The target is thioredoxin from Synechococcus elongatus: MLPVVTAQTFSAEVLQAKDPVLVYFWAAWCGPCRLLTPCLEQWHQTASQNLRVVSINADENFTLANRYRLATLPTLIWFADGRIRDRLEGISDREALQTFLKRYQPVANAV

The starting antibody Fv, numbered sequentially along each chain, is: VH: DVQLQESGPSLVKPSQTLSLTCSVTGDSLTVKHLSWIRKFPGNRLEYMGYVFTESNKGYNPSLKSRISITRDTSKNQYYLDLNSVTTEDTATYYCANLYSGYWGQGTLVTVSA VL: DIVLTQSPATLSVTPGNSVSLSCRASQSVYEELHWYQQKSHESPRLLIKYASERHSGIPSRFRGRGRGTRFRLSINSVETEDFGMYFCQQSWSELSTFGGGTKLEIK

Co-folded model of the target and the binder:
Amino acid sequence: MLPVVTAQTFSAEVLQAKDPVLVYFWAAWCGPCRLLTPCLEQWHQTASQNLRVVSINADENFTLANRYRLATLPTLIWFADGRIRDRLEGISDREALQTFLKRYQPVANAV
Amino acid sequence: DVQLQESGPSLVKPSQTLSLTCSVTGDSLTVKHLSWIRKFPGNRLEYMGYVFTESNKGYNPSLKSRISITRDTSKNQYYLDLNSVTTEDTATYYCANLYSGYWGQGTLVTVSA
Amino acid sequence: DIVLTQSPATLSVTPGNSVSLSCRASQSVYEELHWYQQKSHESPRLLIKYASERHSGIPSRFRGRGRGTRFRLSINSVETEDFGMYFCQQSWSELSTFGGGTKLEIK
């Protein structure tokens, strides 16, 4: 299970985090989300301890969905130092997800 | 125990705009993603489009220049506007949350001179 | 657009017999395929979600199976209340689509 973040915990868990945070937006009505959530959970279990992945249900956190103007789901947003560093929208296959994740994984492996 | 109910005119003239409202009651706070679907004579279903947020909405390409789907969160209402209608737009119109299987009862709209 | 092709268009059956309805997708929708029943003058009724999961309150005689591009709905021992239209629907893409339907009618 990925750690769950809500609109109420978002500032503390994401914007004020010391380490980079990968934010995963999903919803129950999102077809690709059902496919990709397990893949991201597995990646999270094997990832370096320096990489945080959190999940946000867009239906239950409608204000965050509006704030970040989520045009499609799933959407992944990398935050570092309270700023967006990268954003991937509308992914529908495992290879696209893994390619995106590799861009941020080498930092952990280099240590 | 979510209820969806379509409302609007049952007769619209060609070239006018068809405007429908979907009212959501019950556990309405859990229904955010709303679709419009229509059934033509002859039992063909057409997915018209959906709205979630201002930035997350989509329309069937065959309707893209004529359709607008919007919501009013404070009223738990969703709106369908279909411009420049013709007799080929005669159908029963439904609002639905397809993920949960909740459908309105449907409203027949006839486009006729 | 993901096109869903249902066959047969019409299926005539004597009550008590079993039937199987087909839905084929133009590309993989994985398990994001659902089945609806629609009787005259009624709204569509969700029967099966995610290819094989019966919706709440749906009798066990309805069974779905499939993955990817080929899906089937089975109705064991058809009852008189089962006659009507059956539609498949995919939720893989943001813009959902419906199949053309199968009419189940009394033989």
């Amino acid at each position: 299970m990925l750690p769950v973040v809500t609109a109420q915990t978002f500032s503390a868990e994401v914007l004020q985090a010391k380490d980079p945070v990968l934010v995963y937006f999903w919803a129950a009505w999102c077809g690709p989300c059902r496919l990709l959530t397990p893949c991201l959970e597995q990646w999270h279990q094997t990832a370096s301890q320096n990489l945080r992945v959190v999940s946000i249900n867009a239906d239950e956190n409608f204000t965050l969905a509006n704030r970040y103007r989520l045009a499609t789901l799933p959407t992944l947003i990398w935050f570092a130092d309270g700023r967006i560093r990268d954003r991937l929208e509308g992914i529908s296959d495992r290879e696209a997800l893994q390619t995106f994740l590799k861009r941020y994984q080498p930092v952990a492996n280099a240590v | 125990d979510v209820q969806l109910q379509e409302s609007g005119p049952s007769l619209v003239k060609p070239s006018q705009t068809l405007s429908l409202t979907c009212s959501v009651t019950g556990d309405s706070l859990t229904v955010k993603h709303l679709s419009w679907i229509r059934k033509f004579p002859g039992n063909r279903l057409e997915y018209m489009g959906y709205v979630f947020t201002e930035s997350n909405k989509g329309y069937n390409p065959s309707l893209k220049s004529r359709i607008s789907i919007t919501r009013d969160t404070s009223k738990n209402q969703y709106y369908l506007d279909l411009n420049s209608v013709t007799t080929e737009d005669t159908a029963t119109y439904y609002c639905a949350n397809l993920y949960s299987g909740y459908w309105g009862q449907g409203t027949l709209v006839t486009v006729s001179a | 657009d993901i096109v869903l092709t249902q066959s047969p268009a019409t299926l005539s059956v004597t009550p008590g017999n079993s039937v199987s309805l087909s839905c084929r997708a133009s590309q993989s929708v994985y398990e994001e395929l659902h089945w609806y029943q629609q009787k005259s003058h009624e709204s569509p009724r969700l029967l099966i979600k995610y290819a094989s999961e019966r919706h709440s309150g749906i009798p066990s005689r309805f069974r779905g199976r499939g993955r990817g591009t080929r899906f089937r709905l089975s109705i064991n021992s058809v009852e008189t209340e089962d006659f009507g239209m059956y539609f498949c629907q995919q939720s893989w893409s943001e813009l959902s689509t419906f199949g053309g339907g199968t009419k189940l009618e009394i033989k």

All structures and binding outcomes here are computed, and none has been measured.

## Candidate 1

The substitutions are VH F52->L, VH S55->D and VL S91->Q. In CDR-H2, F52 rests against target W29, A58, D59, F62 and A65, while S55 hydrogen-bonds to target R69. S91, in CDR-L3, grazes target W29 and G31. Predicted affinity is far lower than at the start. No reliable binding pose emerges. Losing the well-surrounded F52 ring is a plausible cause, though no substitution is isolated.

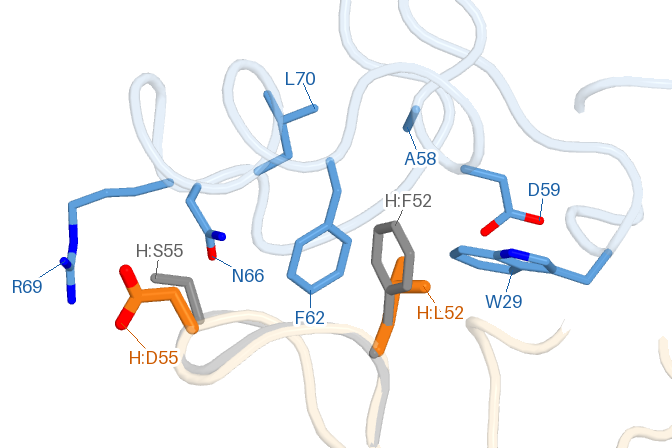
VH F52->L and S55->D overlaid on the earlier pose near target W29, F62 and R69, with old side chains gray, new ones orange and target residues blue. Only one of the repeated predictions is pictured each time, with dashes for its possible hydrogen bonds; the description keeps to bonds found in a majority of the models.

## Candidate 2

This candidate combines VH V31->S, S55->T and Y99->N. V31, in CDR-H1, has no lasting target contact, S55 bonds to target R69, and Y99, in CDR-H3, lies against target A28 and W29. Predicted affinity increases, making this the running best. S31 hydrogen-bonds to target D59, T55 touches R69 without a hydrogen bond, and N99 stays on W29. VL Y50 also gains a hydrogen bond to the target A28 backbone. The new polar pairings may explain the gain, but their shares are unknown.

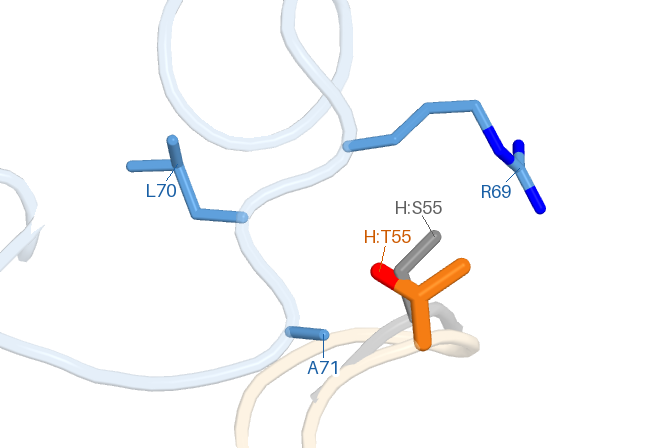
VH S55->T beside target R69, L70 and A71.

## Candidate 3

VL E94->Q alters a CDR-L3 residue lying against target T72. The substitution is computed to be favorable and joins the running best. Q94 keeps that contact and hydrogen-bonds to the backbone of target A71. Glutamine has much the same shape as glutamate but is neutral and can donate hydrogen bonds, which probably suits this loop.

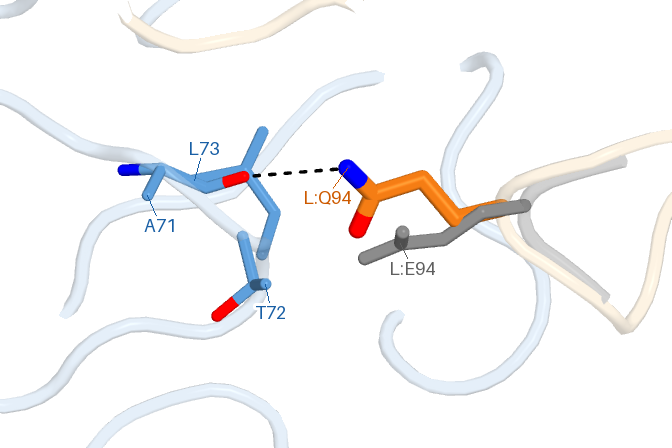
VL E94->Q beside target A71, T72 and L73.

## Candidate 4

VH E54->S and T55->W accompany VL W92->Y. E54 brushes target N66, T55 touches target R69, and W92, in CDR-L3, covers target G31, P32, L35 and S92. Predicted affinity is lower than for the running best. S54 makes no steady contact, W55 still meets R69, and Y92 covers only G31 and P32. VL Q94 also slips off target T72. The smaller ring's reduced coverage is one possible cause.

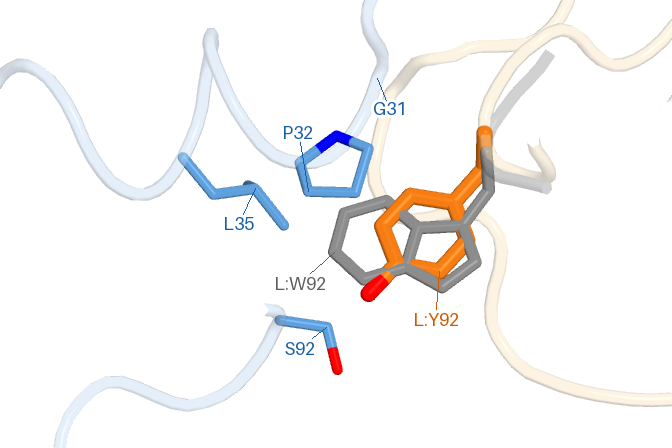
VL W92->Y with target G31, P32, L35 and S92.

## Candidate 5

Here VH carries S31->R, F52->W and T55->A. S31 bonds to target D59, F52 occupies the patch between target W29 and F62, and T55 meets target R69. The combination is computed to be unfavorable. R31 trades the D59 bond for contact with F62, and A55 stays on R69. W52 keeps the old contacts, reaches target L73 and bonds to D59, while VH N56 gains a bond to the target A71 backbone. This richer interface does not explain the decline.

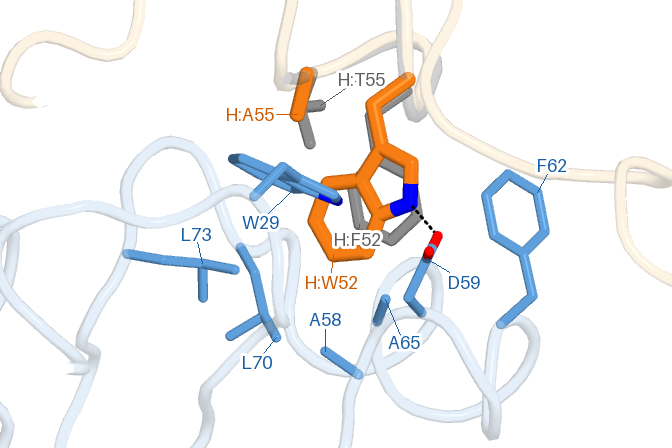
VH F52->W and T55->A near target W29, D59, F62 and L73.

## Candidate 6

VL W92->Q replaces the indole covering target G31, P32, L35 and S92. Predicted affinity decreases sharply. The pose shifts, Q92 only skims the surface, and VL E32 stops packing against target R34. A flexible polar side chain probably cannot replace a broad ring on this largely nonpolar helical patch.

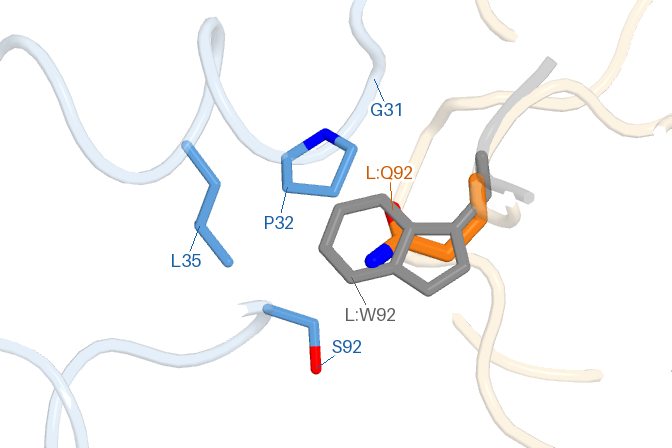
VL W92->Q near target G31, P32, L35 and S92.

## Candidate 7

VH T55->S restores the original residue where threonine touches target R69. Predicted affinity is essentially unchanged, and the running best keeps T55. Serine also touches R69, so the methyl group seems dispensable. Candidate 2 therefore probably owes its gain to its other substitutions.

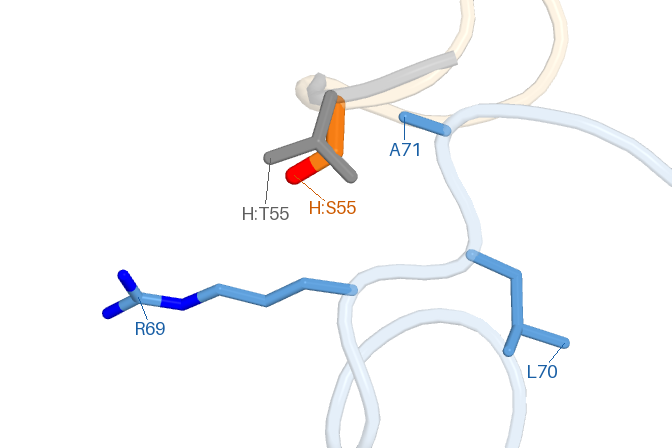
VH T55->S beside target R69, L70 and A71.

## Candidate 8

VL receives Y30->F, Y50->M and Q94->L. Y30, in CDR-L1, touches target L35. Y50, in CDR-L2, leans on target R34 and bonds to the target A28 backbone, while Q94 bonds to the target A71 backbone and touches T72. The set is computed to be strongly unfavorable. The complex has no dependable pose. Leucine and methionine cannot supply those side-chain hydrogen bonds, which may contribute.

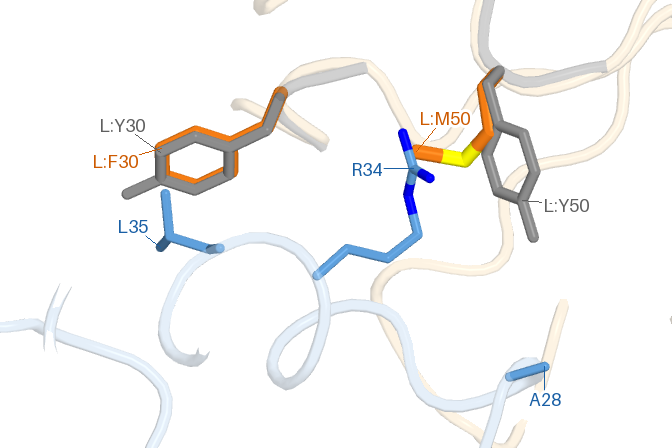
VL Y50->M and Y30->F overlaid on the earlier pose near target A28, R34 and L35.

## Candidate 9

VH T30->L changes a CDR-H1 residue in marginal contact with target D59. Predicted affinity holds level, so T30 stays. Leucine finds no steady partner, suggesting that this position is too peripheral for added bulk to help.

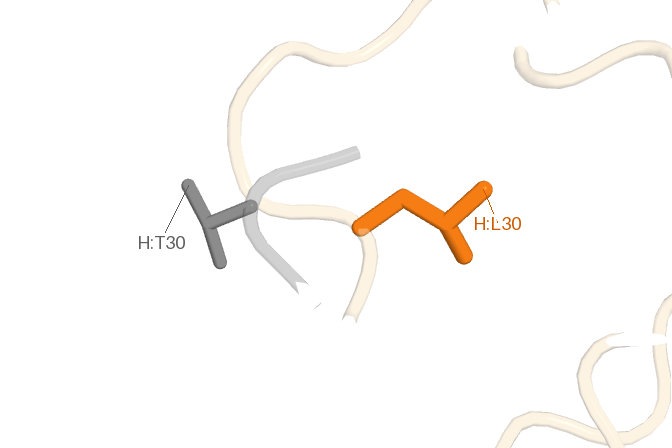
VH T30->L, with no target residue near enough to draw.

## Candidate 10

VH F52->I removes the ring that meets target W29, A58, D59, F62 and A65. Predicted affinity is much lower. Isoleucine retains only W29, and the hydrogen bonds from VH S31 to target D59 and from VH N56 to the target L70 backbone disappear. Hydrophobicity alone seems insufficient, as a branched side chain may fit poorly where a flat ring lay.

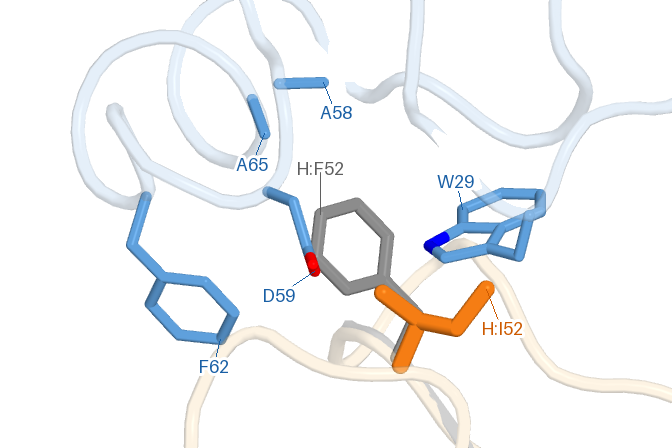
VH F52->I among target W29, A58, D59, F62 and A65.

## Candidate 11

VL W92->H changes the ring over target G31, P32, L35 and S92. Predicted affinity decreases steeply. No trustworthy pose is found. Histidine is aromatic but smaller and more polar, so the patch probably needs the indole's broad nonpolar face.

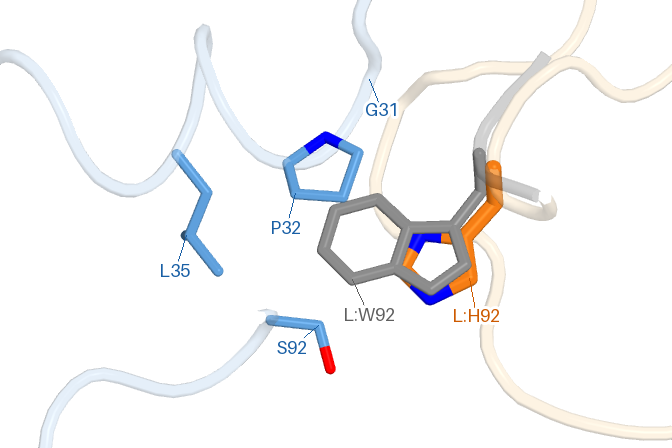
VL W92->H overlaid on the earlier pose at target G31, P32, L35 and S92.

## Candidate 12

VH F52->A shortens the side chain between target W29 and F62 to a methyl group. This is computed to be unfavorable. A52 hardly reaches either residue, and the hydrogen bond to the target L70 backbone passes from VH N56 to T55. Lost packing probably explains the cost. Alanine does less harm than isoleucine, perhaps because it leaves its neighbors room to adjust.

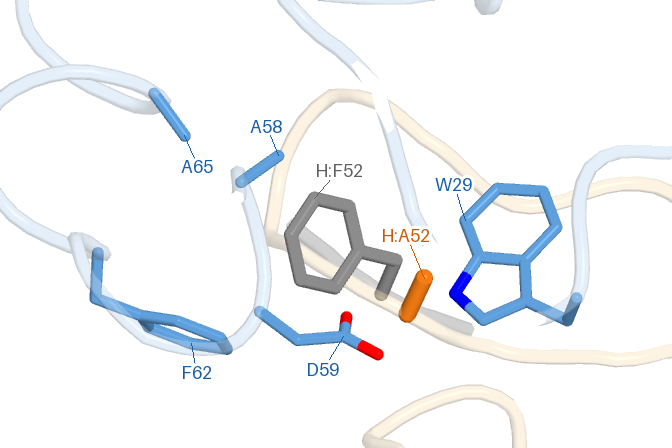
VH F52->A near target W29, D59 and F62.

## Candidate 13

VL Q94->V replaces the amide that bonds to the target A71 backbone and touches T72. Predicted affinity decreases. Valine holds neither contact, probably because it lacks both the reach and the polar tip.

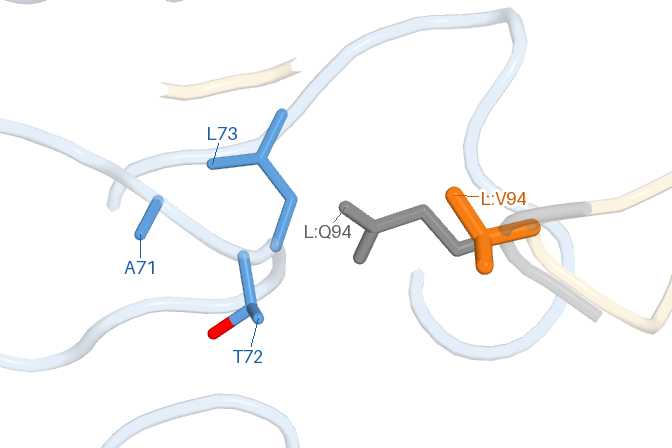
VL Q94->V beside target A71, T72 and L73.

## Candidate 14

VL Y30->V removes the ring lying on target L35. Predicted affinity is about the same, and the running best retains Y30. Valine makes no lasting contact, so this packing appears to contribute little.

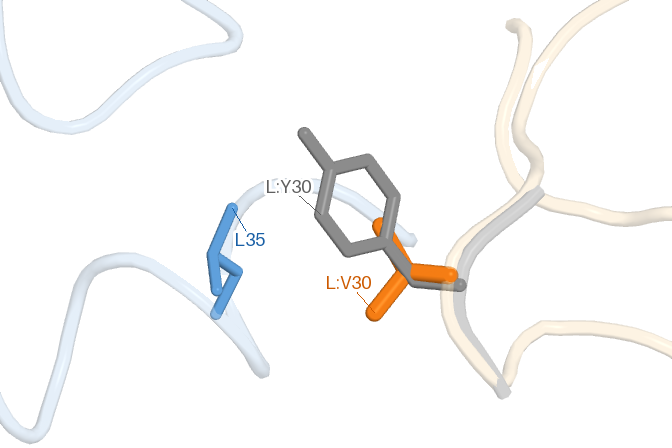
VL Y30->V near target L35.

## Candidate 15

VH N99->E alters a residue now resting on target A28 and W29. Predicted affinity is lower. E99 keeps W29 but loses A28 and brings a negative charge close to target D59. The bond to the target L70 backbone again moves from VH N56 to T55. Repulsion between the carboxylates is the likely penalty.

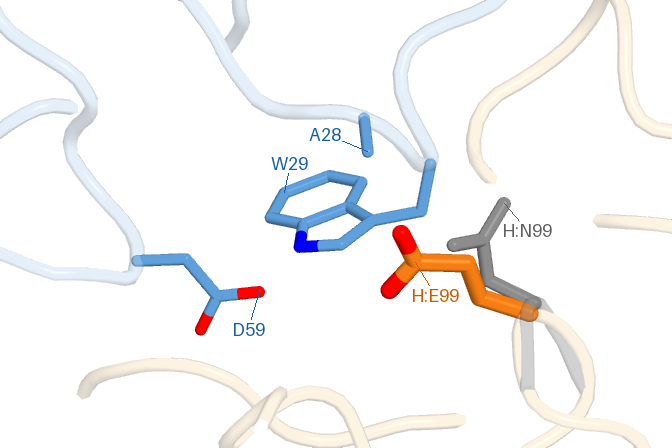
VH N99->E with target A28, W29 and D59.

## Candidate 16

VH T30->N is combined with VL E32->L and Y50->I. T30 grazes target D59. E32 touches target G31 and forms a salt bridge with target R34, while Y50 leans on R34 and bonds to the target A28 backbone. The set is computed to be roughly neutral and is not carried forward. N30 still grazes D59, and L32 and I50 preserve the packing without the polar bonds. Nonpolar contact may compensate, or those bonds may be worth little.

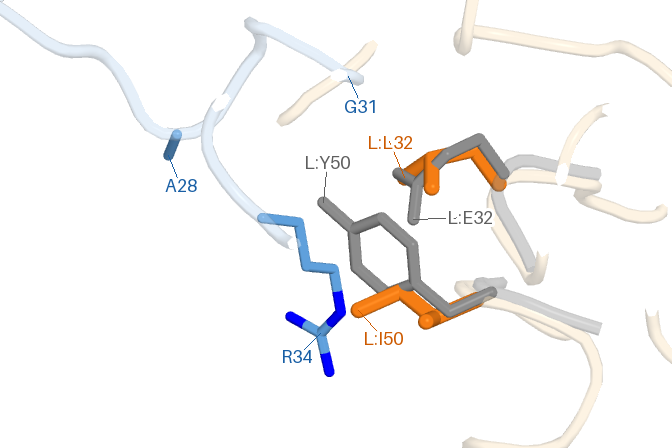
VL E32->L and Y50->I near target A28, G31 and R34.

## Candidate 17

VH T53->P and T55->N come with VL W92->L. T53 touches target F62, T55 touches target R69, and W92 spans target G31, P32, L35 and S92. Predicted affinity falls a long way. P53 stays on F62, but N55 and L92 make only glancing contacts, and VH N56 loses its bond to the target L70 backbone. Losing the indole is a likely contributor, given candidates 6 and 11.

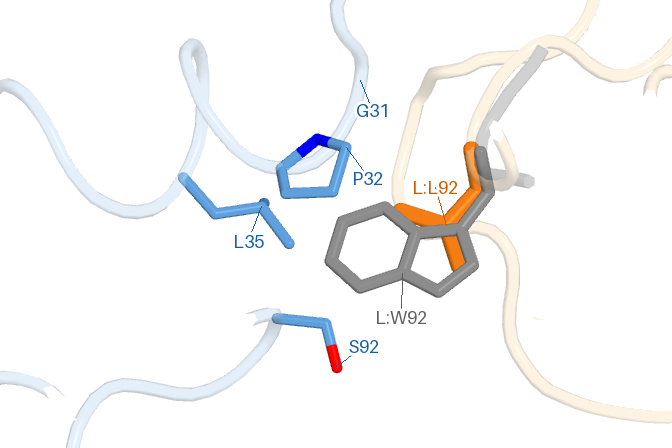
VL W92->L with target G31, P32, L35 and S92.

## Candidate 18

VH N99->Q lengthens the amide against target A28 and W29. Predicted affinity shows no real change, so N99 stays. Glutamine keeps the same contacts. Since it resembles glutamate in size, this supports charge as the problem in candidate 15.

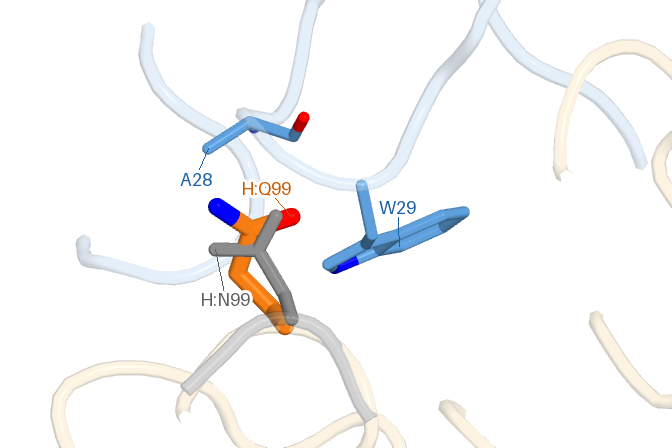
VH N99->Q beside target A28 and W29.

## The resulting design

The overall best is candidate 3, carrying VH V31->S, S55->T and Y99->N with VL E94->Q. Its predicted affinity is far higher than the starting design's, and its interface is modelled with confidence.

Its sequence is: VH: DVQLQESGPSLVKPSQTLSLTCSVTGDSLTSKHLSWIRKFPGNRLEYMGYVFTETNKGYNPSLKSRISITRDTSKNQYYLDLNSVTTEDTATYYCANLNSGYWGQGTLVTVSA VL: DIVLTQSPATLSVTPGNSVSLSCRASQSVYEELHWYQQKSHESPRLLIKYASERHSGIPSRFRGRGRGTRFRLSINSVETEDFGMYFCQQSWSQLSTFGGGTKLEIK

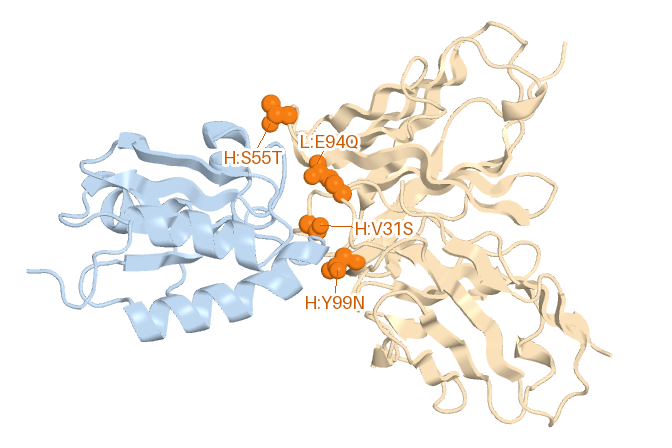
The whole final complex, with the target pale blue, the binder pale orange and side chains that differ from the start as orange spheres.

## What the predictions favor

The predictions favor aromatic anchors: phenylalanine at VH 52, between target W29 and F62, and tryptophan at VL 92, over target G31, P32 and L35. Every candidate replacing either has lower predicted affinity, so smaller, aliphatic or polar replacements are best avoided.

Around the anchors, they favor neutral polar side chains. Glutamine at VL 94 reaches the target A71 backbone and is preferred to glutamate or valine. VH 99 accepts asparagine or glutamine, but a negative charge so near target D59 should be avoided. Serine at VH 31 bonds to D59, although its benefit is never isolated.

The edges appear more forgiving. VH 55 takes serine or threonine, VH 30 and VL 30 tolerate the single substitutions tried, and VL 32 and 50 can turn nonpolar together while still packing against target R34.